User: The target is the regulatory protein RecX from Rhodospirillales.

Target sequence: MDKKTARKKPRKATQTSLENAALYYLERFATSAENLRDVLMRRVERSVRHHDTDPHEGAAFVDALIVRYLECGLLDDLAFARTQAASMNRRGKSIRAIRARLMQKRVSSADIDDAVEALAQETPSPDLAAAIAYAKKRRLGPWRTREKDEDGREKELAALARSGFSYSIARLIVETEDTADIEAELERS

Starting minibinder: MLYREVDRRARELGPDDDWEILEVVVQVMKENGFPLYAANDYRVVLALFRYFSRESRRRRRRR

Predicted complex (target, then binder):
Amino acid sequence: MDKKTARKKPRKATQTSLENAALYYLERFATSAENLRDVLMRRVERSVRHHDTDPHEGAAFVDALIVRYLECGLLDDLAFARTQAASMNRRGKSIRAIRARLMQKRVSSADIDDAVEALAQETPSPDLAAAIAYAKKRRLGPWRTREKDEDGREKELAALARSGFSYSIARLIVETEDTADIEAELERS
Amino acid sequence: MLYREVDRRARELGPDDDWEILEVVVQVMKENGFPLYAANDYRVVLALFRYFSRESRRRRRRR
């Protein structure tokens, strides 16, 4: 079953070439079923323009791949959403940022809600936990290693705001002097 | 250990189909507690899948 084209760089979208493209994508990016479908459909559309590819046949190949990957468990949007939400939160991302990223990855609103609820069960104040992780990493608020001047507080508030944290959380981080007080607040939450 | 588990189940099932091999690899990874839905885990799944797909084709040619 080996077909080679000698004329152009873009390969004809066959069932085999689309499967290879899907697997190469997944090695680099975890994703949802709909996002992967969009990725593969762009390859089909290129093939229609550069070859005698039937667009309906190409779409059928893509849909069959997605169905089979869901059936065998290689794709699972809810598990993807839960894994990504937990990872992003540990890296200092707010719930708002997590929702936006999952929406960008074409995860359904129901699966996003489930992933956020699951995160909150494991981390009761996910936004405070994320803000602490971010501030520790960026040496903000009580984790500063240098003396703070007047402009320093405003710059720290701005950095936390740009990262998607509420004003109340940003103020808590910036205005608390003792790291133990913030960490105790998180554990009591 | 994952290689051994996949090899045993693939031999028991006798798959001629890459889909059956992929399903076995995915099932073994999930049973061993891998989340699967991060890029590093996908790399392991696909390395195993490619290896056993090649082994399956080699066995069919010898017969």
């Amino acid at each position: 079953m080996d077909k080679k084209t000698a004329r152009k760089k873009p390969r004809k979208a066959t069932q085999t070439s689309l499967e290879n493209a899907a697997l190469y994508y997944l090695e680099r990016f975890a994703t949802s079923a709909e996002n992967l479908r969009d990725v593969l459909m762009r390859r089909v559309e290129r093939s229609v323009r550069h070859h005698d590819t039937d667009p309906h046949e190409g779409a059928a190949f893509v849909d069959a791949l997605i169905v089979r990957y869901l059936e065998c468990g290689l794709l699972d949007d809810l598990a993807f959403a839960r894994t990504q939400a937990a990872s992003m939160n540990r890296r200092g991302k707010s719930i708002r940022a997590i929702r936006a990223r999952l929406m960008q990855k074409r995860v359904s609103s129901a699966d996003i809600d489930d992933a956020v609820e699951a995160l909150a069960q494991e981390t009761p104040s996910p936004d405070l936990a994320a803000a602490i992780a971010y501030a520790k990493k960026r040496r903000l608020g009580p984790w500063r290693t240098r003396e703070k001047d007047e402009d320093g507080r405003e710059k720290e508030l701005a950095a936390l705001a740009r990262s998607g944290f509420s004003y109340s959380i940003a103020r808590l981080i910036v205005e608390t002097e003792d790291t133990a007080d913030i960490e105790a607040e998180l554990e009591r939450s | 250990m994952l290689y051994r588990e996949v090899d045993r189940r693939a031999r028991e099932l006798g798959p001629d189909d890459d889909w059956e091999i992929l399903e076995v690899v995915v099932q073994v990874m999930k049973e061993n507690g891998f989340p699967l839905y991060a890029a590093n885990d996908y790399r392991v799944v696909l390395a195993l899948f490619r290896y056993f797909s090649r082994e399956s084709r080699r066995r069919r040619r010898r017969r």

Every structure here, and every gain, loss or neutral effect, is a computational estimate rather than a measurement.

In the first round, is binding impaired by D17I/V26Y/R43K?

Expert: Yes, it is predicted to be severely impaired, so the starting design remains the running best. There, binder Val26 rests on target Gly73 and Leu74, Arg43 hydrogen-bonds to the backbone of target Glu27, and Asp17 has no lasting contact. The variant cannot be placed reliably on the target. Tyrosine may be too bulky at position 26, but any of the mutations could be responsible.

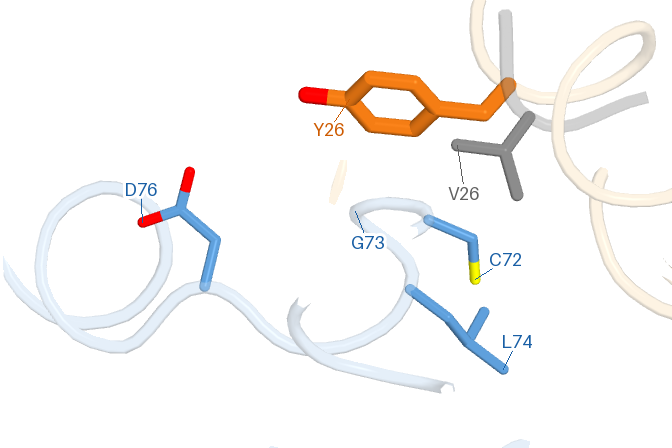
Binder mutation V26Y near target Cys72, Gly73, Leu74 and Asp76, with the old side chain gray, the new one orange and target residues blue. Each close-up shows one of several predicted models, with close polar atoms joined by dashes; the text goes by what most predictions agree on, which may be fewer bonds.

User: I'm tempted to skip A38L. Would that mean missing a better binder?

Expert: No, it is predicted to bind about the same, and it is not carried forward. Ala38, in a binder loop, only grazes target Ala30. The longer leucine reaches target Thr83, but that contact apparently adds little.

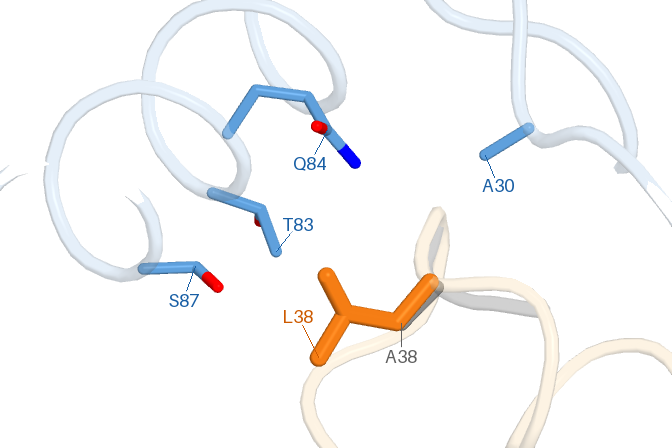
A38L with target Ala30, Thr83, Gln84 and Ser87.

User: If E23S/K30N were the only difference from the running best, would binding remain the same?

Expert: No, predicted binding decreases. Both positions lie in the binder's second helix. Glu23 lies against target Cys72, which serine hardly reaches, and Lys30 brushes target Gly73, while asparagine makes no lasting contact. Binder Val26 also loses target Leu74, and binder Tyr37 loses target Leu75 and its hydrogen bond to the Gly73 backbone. The shorter side chains may together loosen the hold on this target loop.

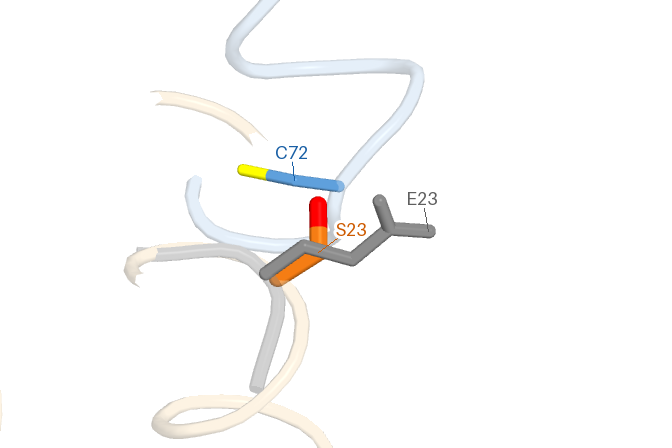
E23S beside target Cys72.

User: Does Y37H/A38R cost us anything in binding?

Expert: Yes, some binding is lost in the prediction. Binder Tyr37 hydrogen-bonds to the target's Gly73 backbone and covers Leu75, Asp76, Ala79 and Phe80. Histidine keeps only Ala79 of these and adds a hydrogen bond to target Thr83. Binder Arg38 just skims target Ala30, as alanine did. Although binder Lys30 takes over the bond to Gly73, the smaller ring's reduced coverage may explain the decline.

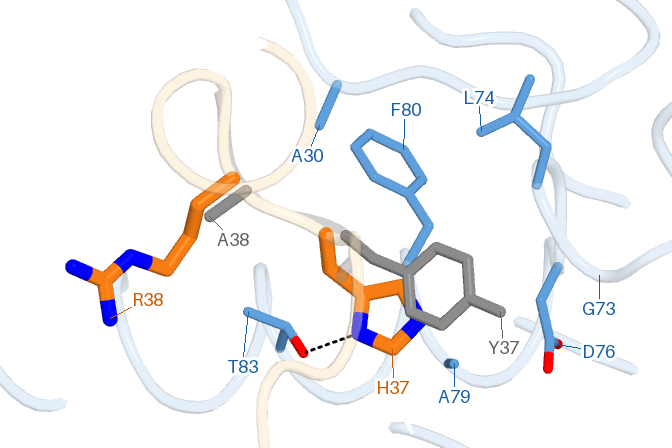
Y37H/A38R among target Ala30, Gly73, Asp76, Ala79, Phe80 and Thr83.

User: How would you characterise the impact of L46I on the bound state?

Expert: The modelled bound state is stabilised, and this becomes the running best. Leu46, in the binder's third helix, sits against target Leu23 and Glu27. Isoleucine keeps both and also meets target Leu26. The two side chains are equally large and both nonpolar, so the gain probably comes from shape: branching nearer the backbone seems to fit this leucine-rich surface better.

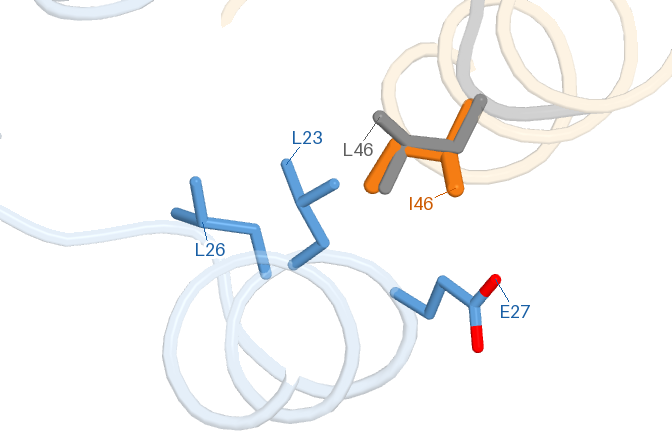
L46I against target Leu23, Leu26 and Glu27.

User: Is Y37Q/Y42G/V45F a gain or a loss for binding, in your view?

Expert: A predicted gain, and all three mutations join the running best. Binder Val45 scarcely reaches target Leu74, whereas Phe45 lies across target Leu23 and Leu74. Binder Tyr42 had covered target Leu26, Ala30 and Leu74 and hydrogen-bonded to the Leu74 backbone; glycine merely brushes Leu26 and Glu27. Binder Gln37 gives up the target's Gly73, Leu75 and Asp76, keeps Ala79 and Phe80, and adds Ala30 and Thr83.

Elsewhere, binder Leu36 settles onto target Leu74, while binder Leu22 leaves target Tyr69 and Cys72, and binder Glu23 slips from Cys72. Removing Tyr42 may make room for a nonpolar cluster around Leu74, though this round cannot divide the credit.

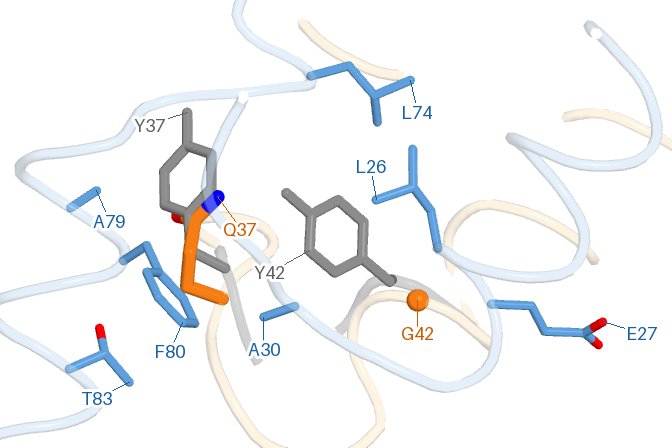
Y37Q/Y42G with target Leu26, Ala30, Leu74, Ala79, Phe80 and Thr83.

User: Does L36V/F45I impair binding?

Expert: Yes, the prediction is much weaker binding. Binder Leu36 and Phe45 both press on target Leu74. Their smaller replacements hardly touch it, and Ile45 also misses target Leu23. Binder Gln37 loses target Thr83, while binder Leu22 and Glu23 regain their earlier contacts. This suggests that the cluster needs reach as well as nonpolar character.

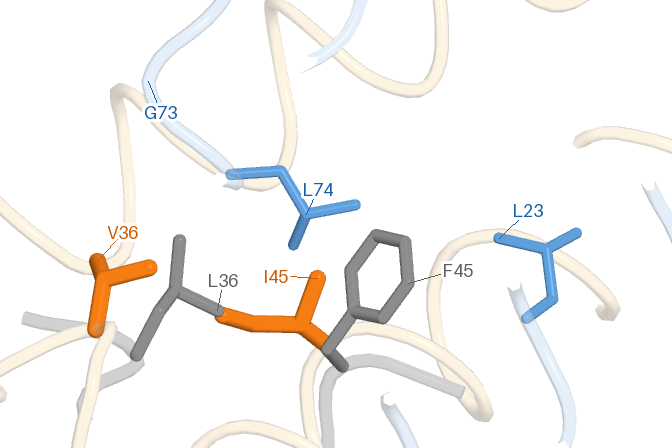
L36V/F45I near target Leu23, Gly73 and Leu74.

User: Would dropping E23D/K30R/L36I mean missing a better binder?

Expert: No, drop it; predicted binding declines sharply. In the running best, binder Glu23 grazes target Cys72, Lys30 forms a salt bridge with target Asp76, and Leu36 contacts target Leu74. Each mutation preserves charge or nonpolar character, yet no trustworthy bound arrangement emerges. Side-chain shape may matter here, but there are no new contacts to show which change does the harm.

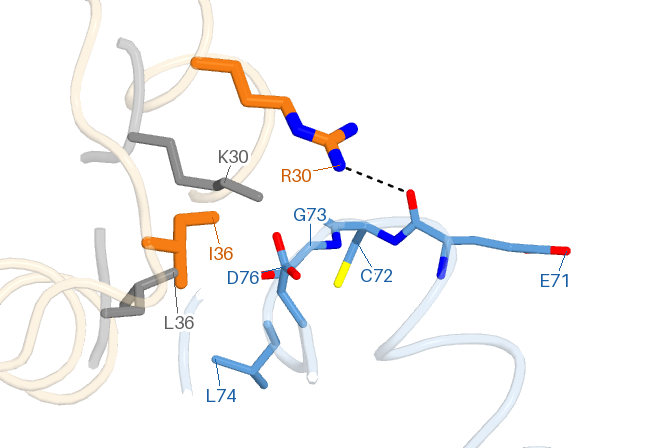
L36I/K30R near target Cys72, Gly73, Leu74 and Asp76.

User: With D17T/G42Q/S56L as the only difference, would binding stay the same?

Expert: No, it is expected to fall steeply. Binder positions 17 and 56 have no stable target contact before or after. Where binder Gly42 brushed target Leu26 and Glu27, glutamine hydrogen-bonds to the target's Ala30 backbone, and binder Gln37 gains a bond to the Leu74 backbone. However, binder Leu22 loses target Leu74 and Gln37 loses target Thr83. The new hydrogen bonds may not repay the lost packing, although the other two mutations could also affect the binder's fold.

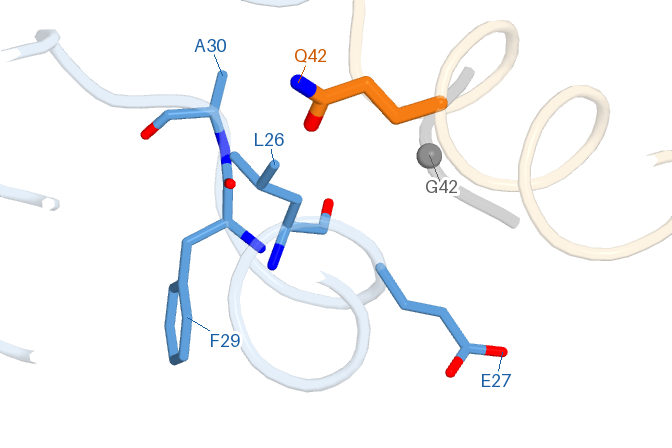
G42Q with target Leu26, Glu27, Phe29 and Ala30.

User: Is there any cost to A39V?

Expert: No, computed binding holds about level, and the running best is unchanged. Neither alanine nor valine at this binder loop position stays in contact with the target, so the extra bulk presumably has nothing to grip.

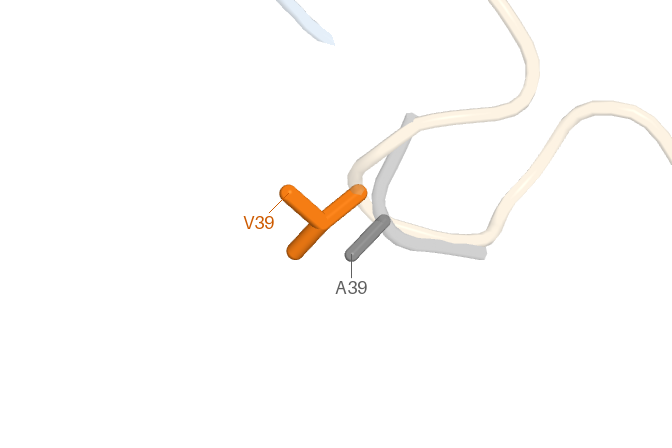
A39V, with no target residue close enough to be drawn.

User: What does A38Y/F45I do to the bound state?

Expert: It is strongly destabilised in the model. Binder Tyr38 leans on target Thr83, which alanine only grazed. Binder Ile45 keeps target Leu74 but loses the Leu23 contact that phenylalanine made, and binder Leu36 comes off Leu74. Binder Leu22 and Glu23 again recover their earlier contacts, without rescuing the design. F45I is shared with the L36V/F45I loss, which points to the ring's importance without isolating it.

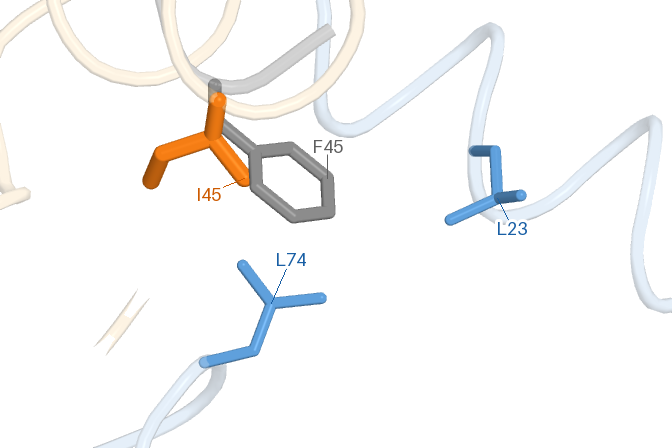
F45I beside target Leu23 and Leu74.

User: Would you call P15A/E23K a gain or a loss?

Expert: Seemingly a gain, by the predictions, and both mutations enter the running best. The contacts don't explain it. Binder position 15 stays clear of the target, Lys23 touches target Cys72 as lightly as glutamate did, and binder Trp19 loses target Tyr69. The charge reversal or the removal of a loop proline might help indirectly.

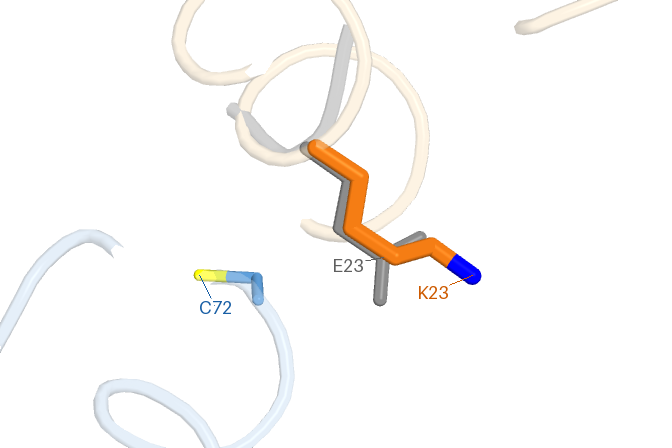
E23K beside target Cys72.

User: Is binding impaired by G42L/I46V?

Expert: No, predicted binding is roughly preserved, and the running best stands. Binder Leu42 packs against target Leu26 and Ala30, far more closely than glycine could. Binder Val46 holds target Leu23 and Glu27, as Ile46 does in the running best. Binder Leu22 gains target Cys72, and binder Gln37 hydrogen-bonds to the target's Phe80 backbone. But binder Leu22 and Leu36 lose target Leu74, and binder Phe45 loses target Leu23, so gains and losses may cancel.

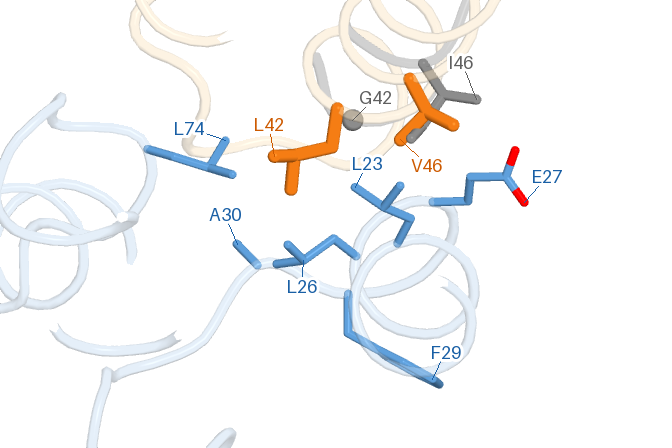
G42L/I46V among target Leu23, Leu26, Glu27, Ala30 and Leu74.

User: If I set aside V26M/F45I/F49E, do I miss a better binder?

Expert: No, binding is predicted to drop heavily. Binder Val26 normally nestles against target Cys72, Gly73 and Leu74, Phe45 spans target Leu23 and Leu74, and Phe49 also covers Leu23. The variant has no dependable placement on the target. Losing both rings and putting a charge beside Leu23 is a plausible cause, as is the longer side chain at position 26.

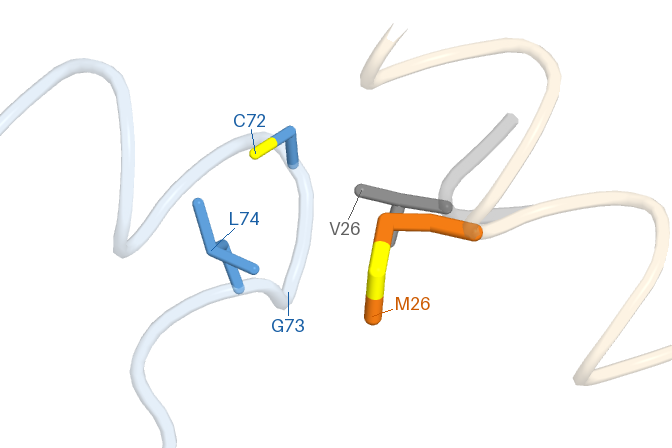
V26M near target Cys72, Gly73 and Leu74.

User: Would binding remain the same with just L22F/V26N/A38F?

Expert: No, the model has it decreasing greatly, again with no convincing complex. Binder Leu22 and Val26 both contact target Leu74 in the running best, while Ala38 skims target Thr83. Phe22 may crowd that site, and polar Asn26 may be poorly suited to burial there. Every variant that replaces Val26 fares badly, but always alongside other mutations.

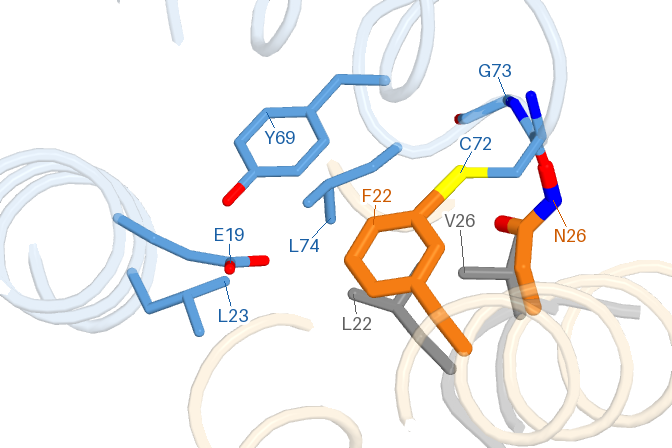
L22F/V26N near target Leu23, Tyr69, Cys72, Gly73 and Leu74.

User: Does F49Y cost us any binding?

Expert: No real cost is predicted, nor any gain, so Phe49 stays. Both rings, on the binder's third helix, lie against target Leu23. The ring probably does the work, leaving the added hydroxyl tolerated but of little use.

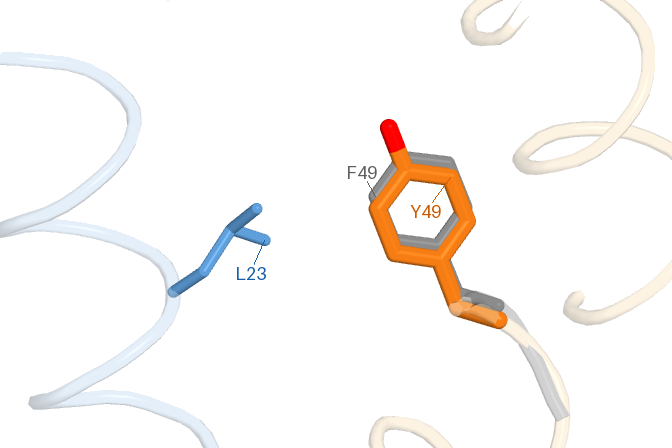
F49Y against target Leu23.

User: How does Q37Y affect the bound state?

Expert: The computed bound state is destabilised, so glutamine stays. Binder Gln37 contacts target Ala79, Phe80 and Thr83. Tyrosine keeps these and adds Ala30, but does not recover its original hydrogen bond to the target's Gly73 backbone. The contacts alone don't explain the loss; the flexible glutamine may fit the rearranged interface more comfortably.

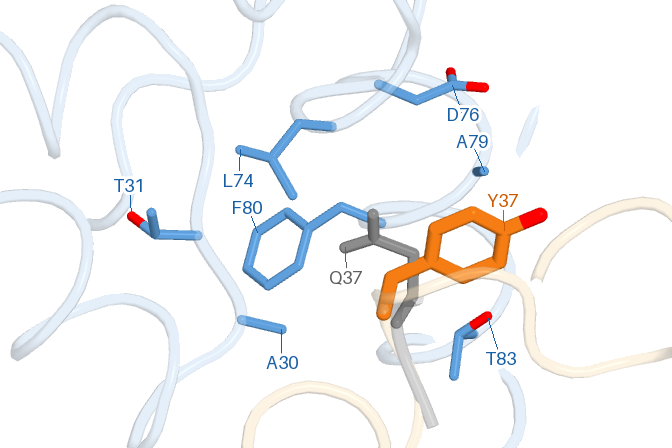
Q37Y with target Ala30, Leu74, Ala79, Phe80 and Thr83.

User: Which design is best overall, and what does this target want?

Expert: The best carries P15A/E23K/Y37Q/Y42G/V45F/L46I. It is predicted to bind far better than the starting design, with a confidently modelled interface.

Final sequence: MLYREVDRRARELGADDDWEILKVVVQVMKENGFPLQAANDGRVFIALFRYFSRESRRRRRRR

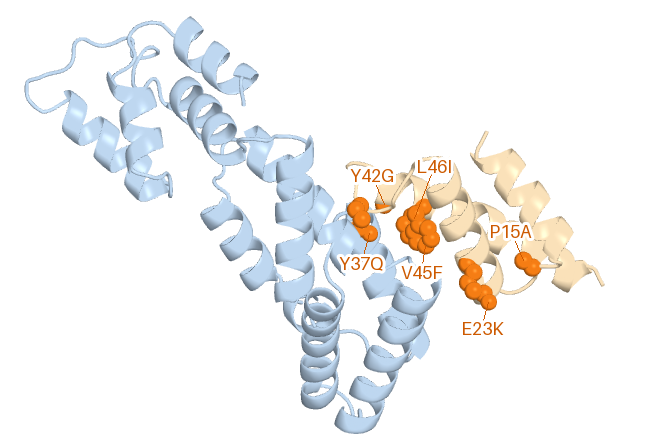
The final complex, with the target pale blue, the binder pale orange and side chains that differ from the start as orange spheres.

The predictions favor a closely fitted nonpolar surface over target Leu23 and Leu74. Binder Leu22, Val26 and Leu36 gather around Leu74, Phe45 bridges both leucines, and Ile46 and Phe49 cover Leu23. Isoleucine is favored over leucine at binder position 46, and either phenylalanine or tyrosine serves at 49.

Around that core, the predictions favor glutamine over tyrosine at binder position 37, against target Ala79, Phe80 and Thr83. Binder Lys30 pairs with target Asp76 and hydrogen-bonds to the Gly73 backbone, while binder Trp19 rests on target Arg68 and Cys72. Glycine suffices at binder position 42, and leucine is tolerated there together with Val46.

The predictions give no reward for extra bulk at binder positions 38 and 39. On evidence from combined mutations, they argue against replacing Val26, Lys30 or Leu36, shrinking Phe45, putting a charge at 49, or trading the packing around target Leu74 for new hydrogen bonds.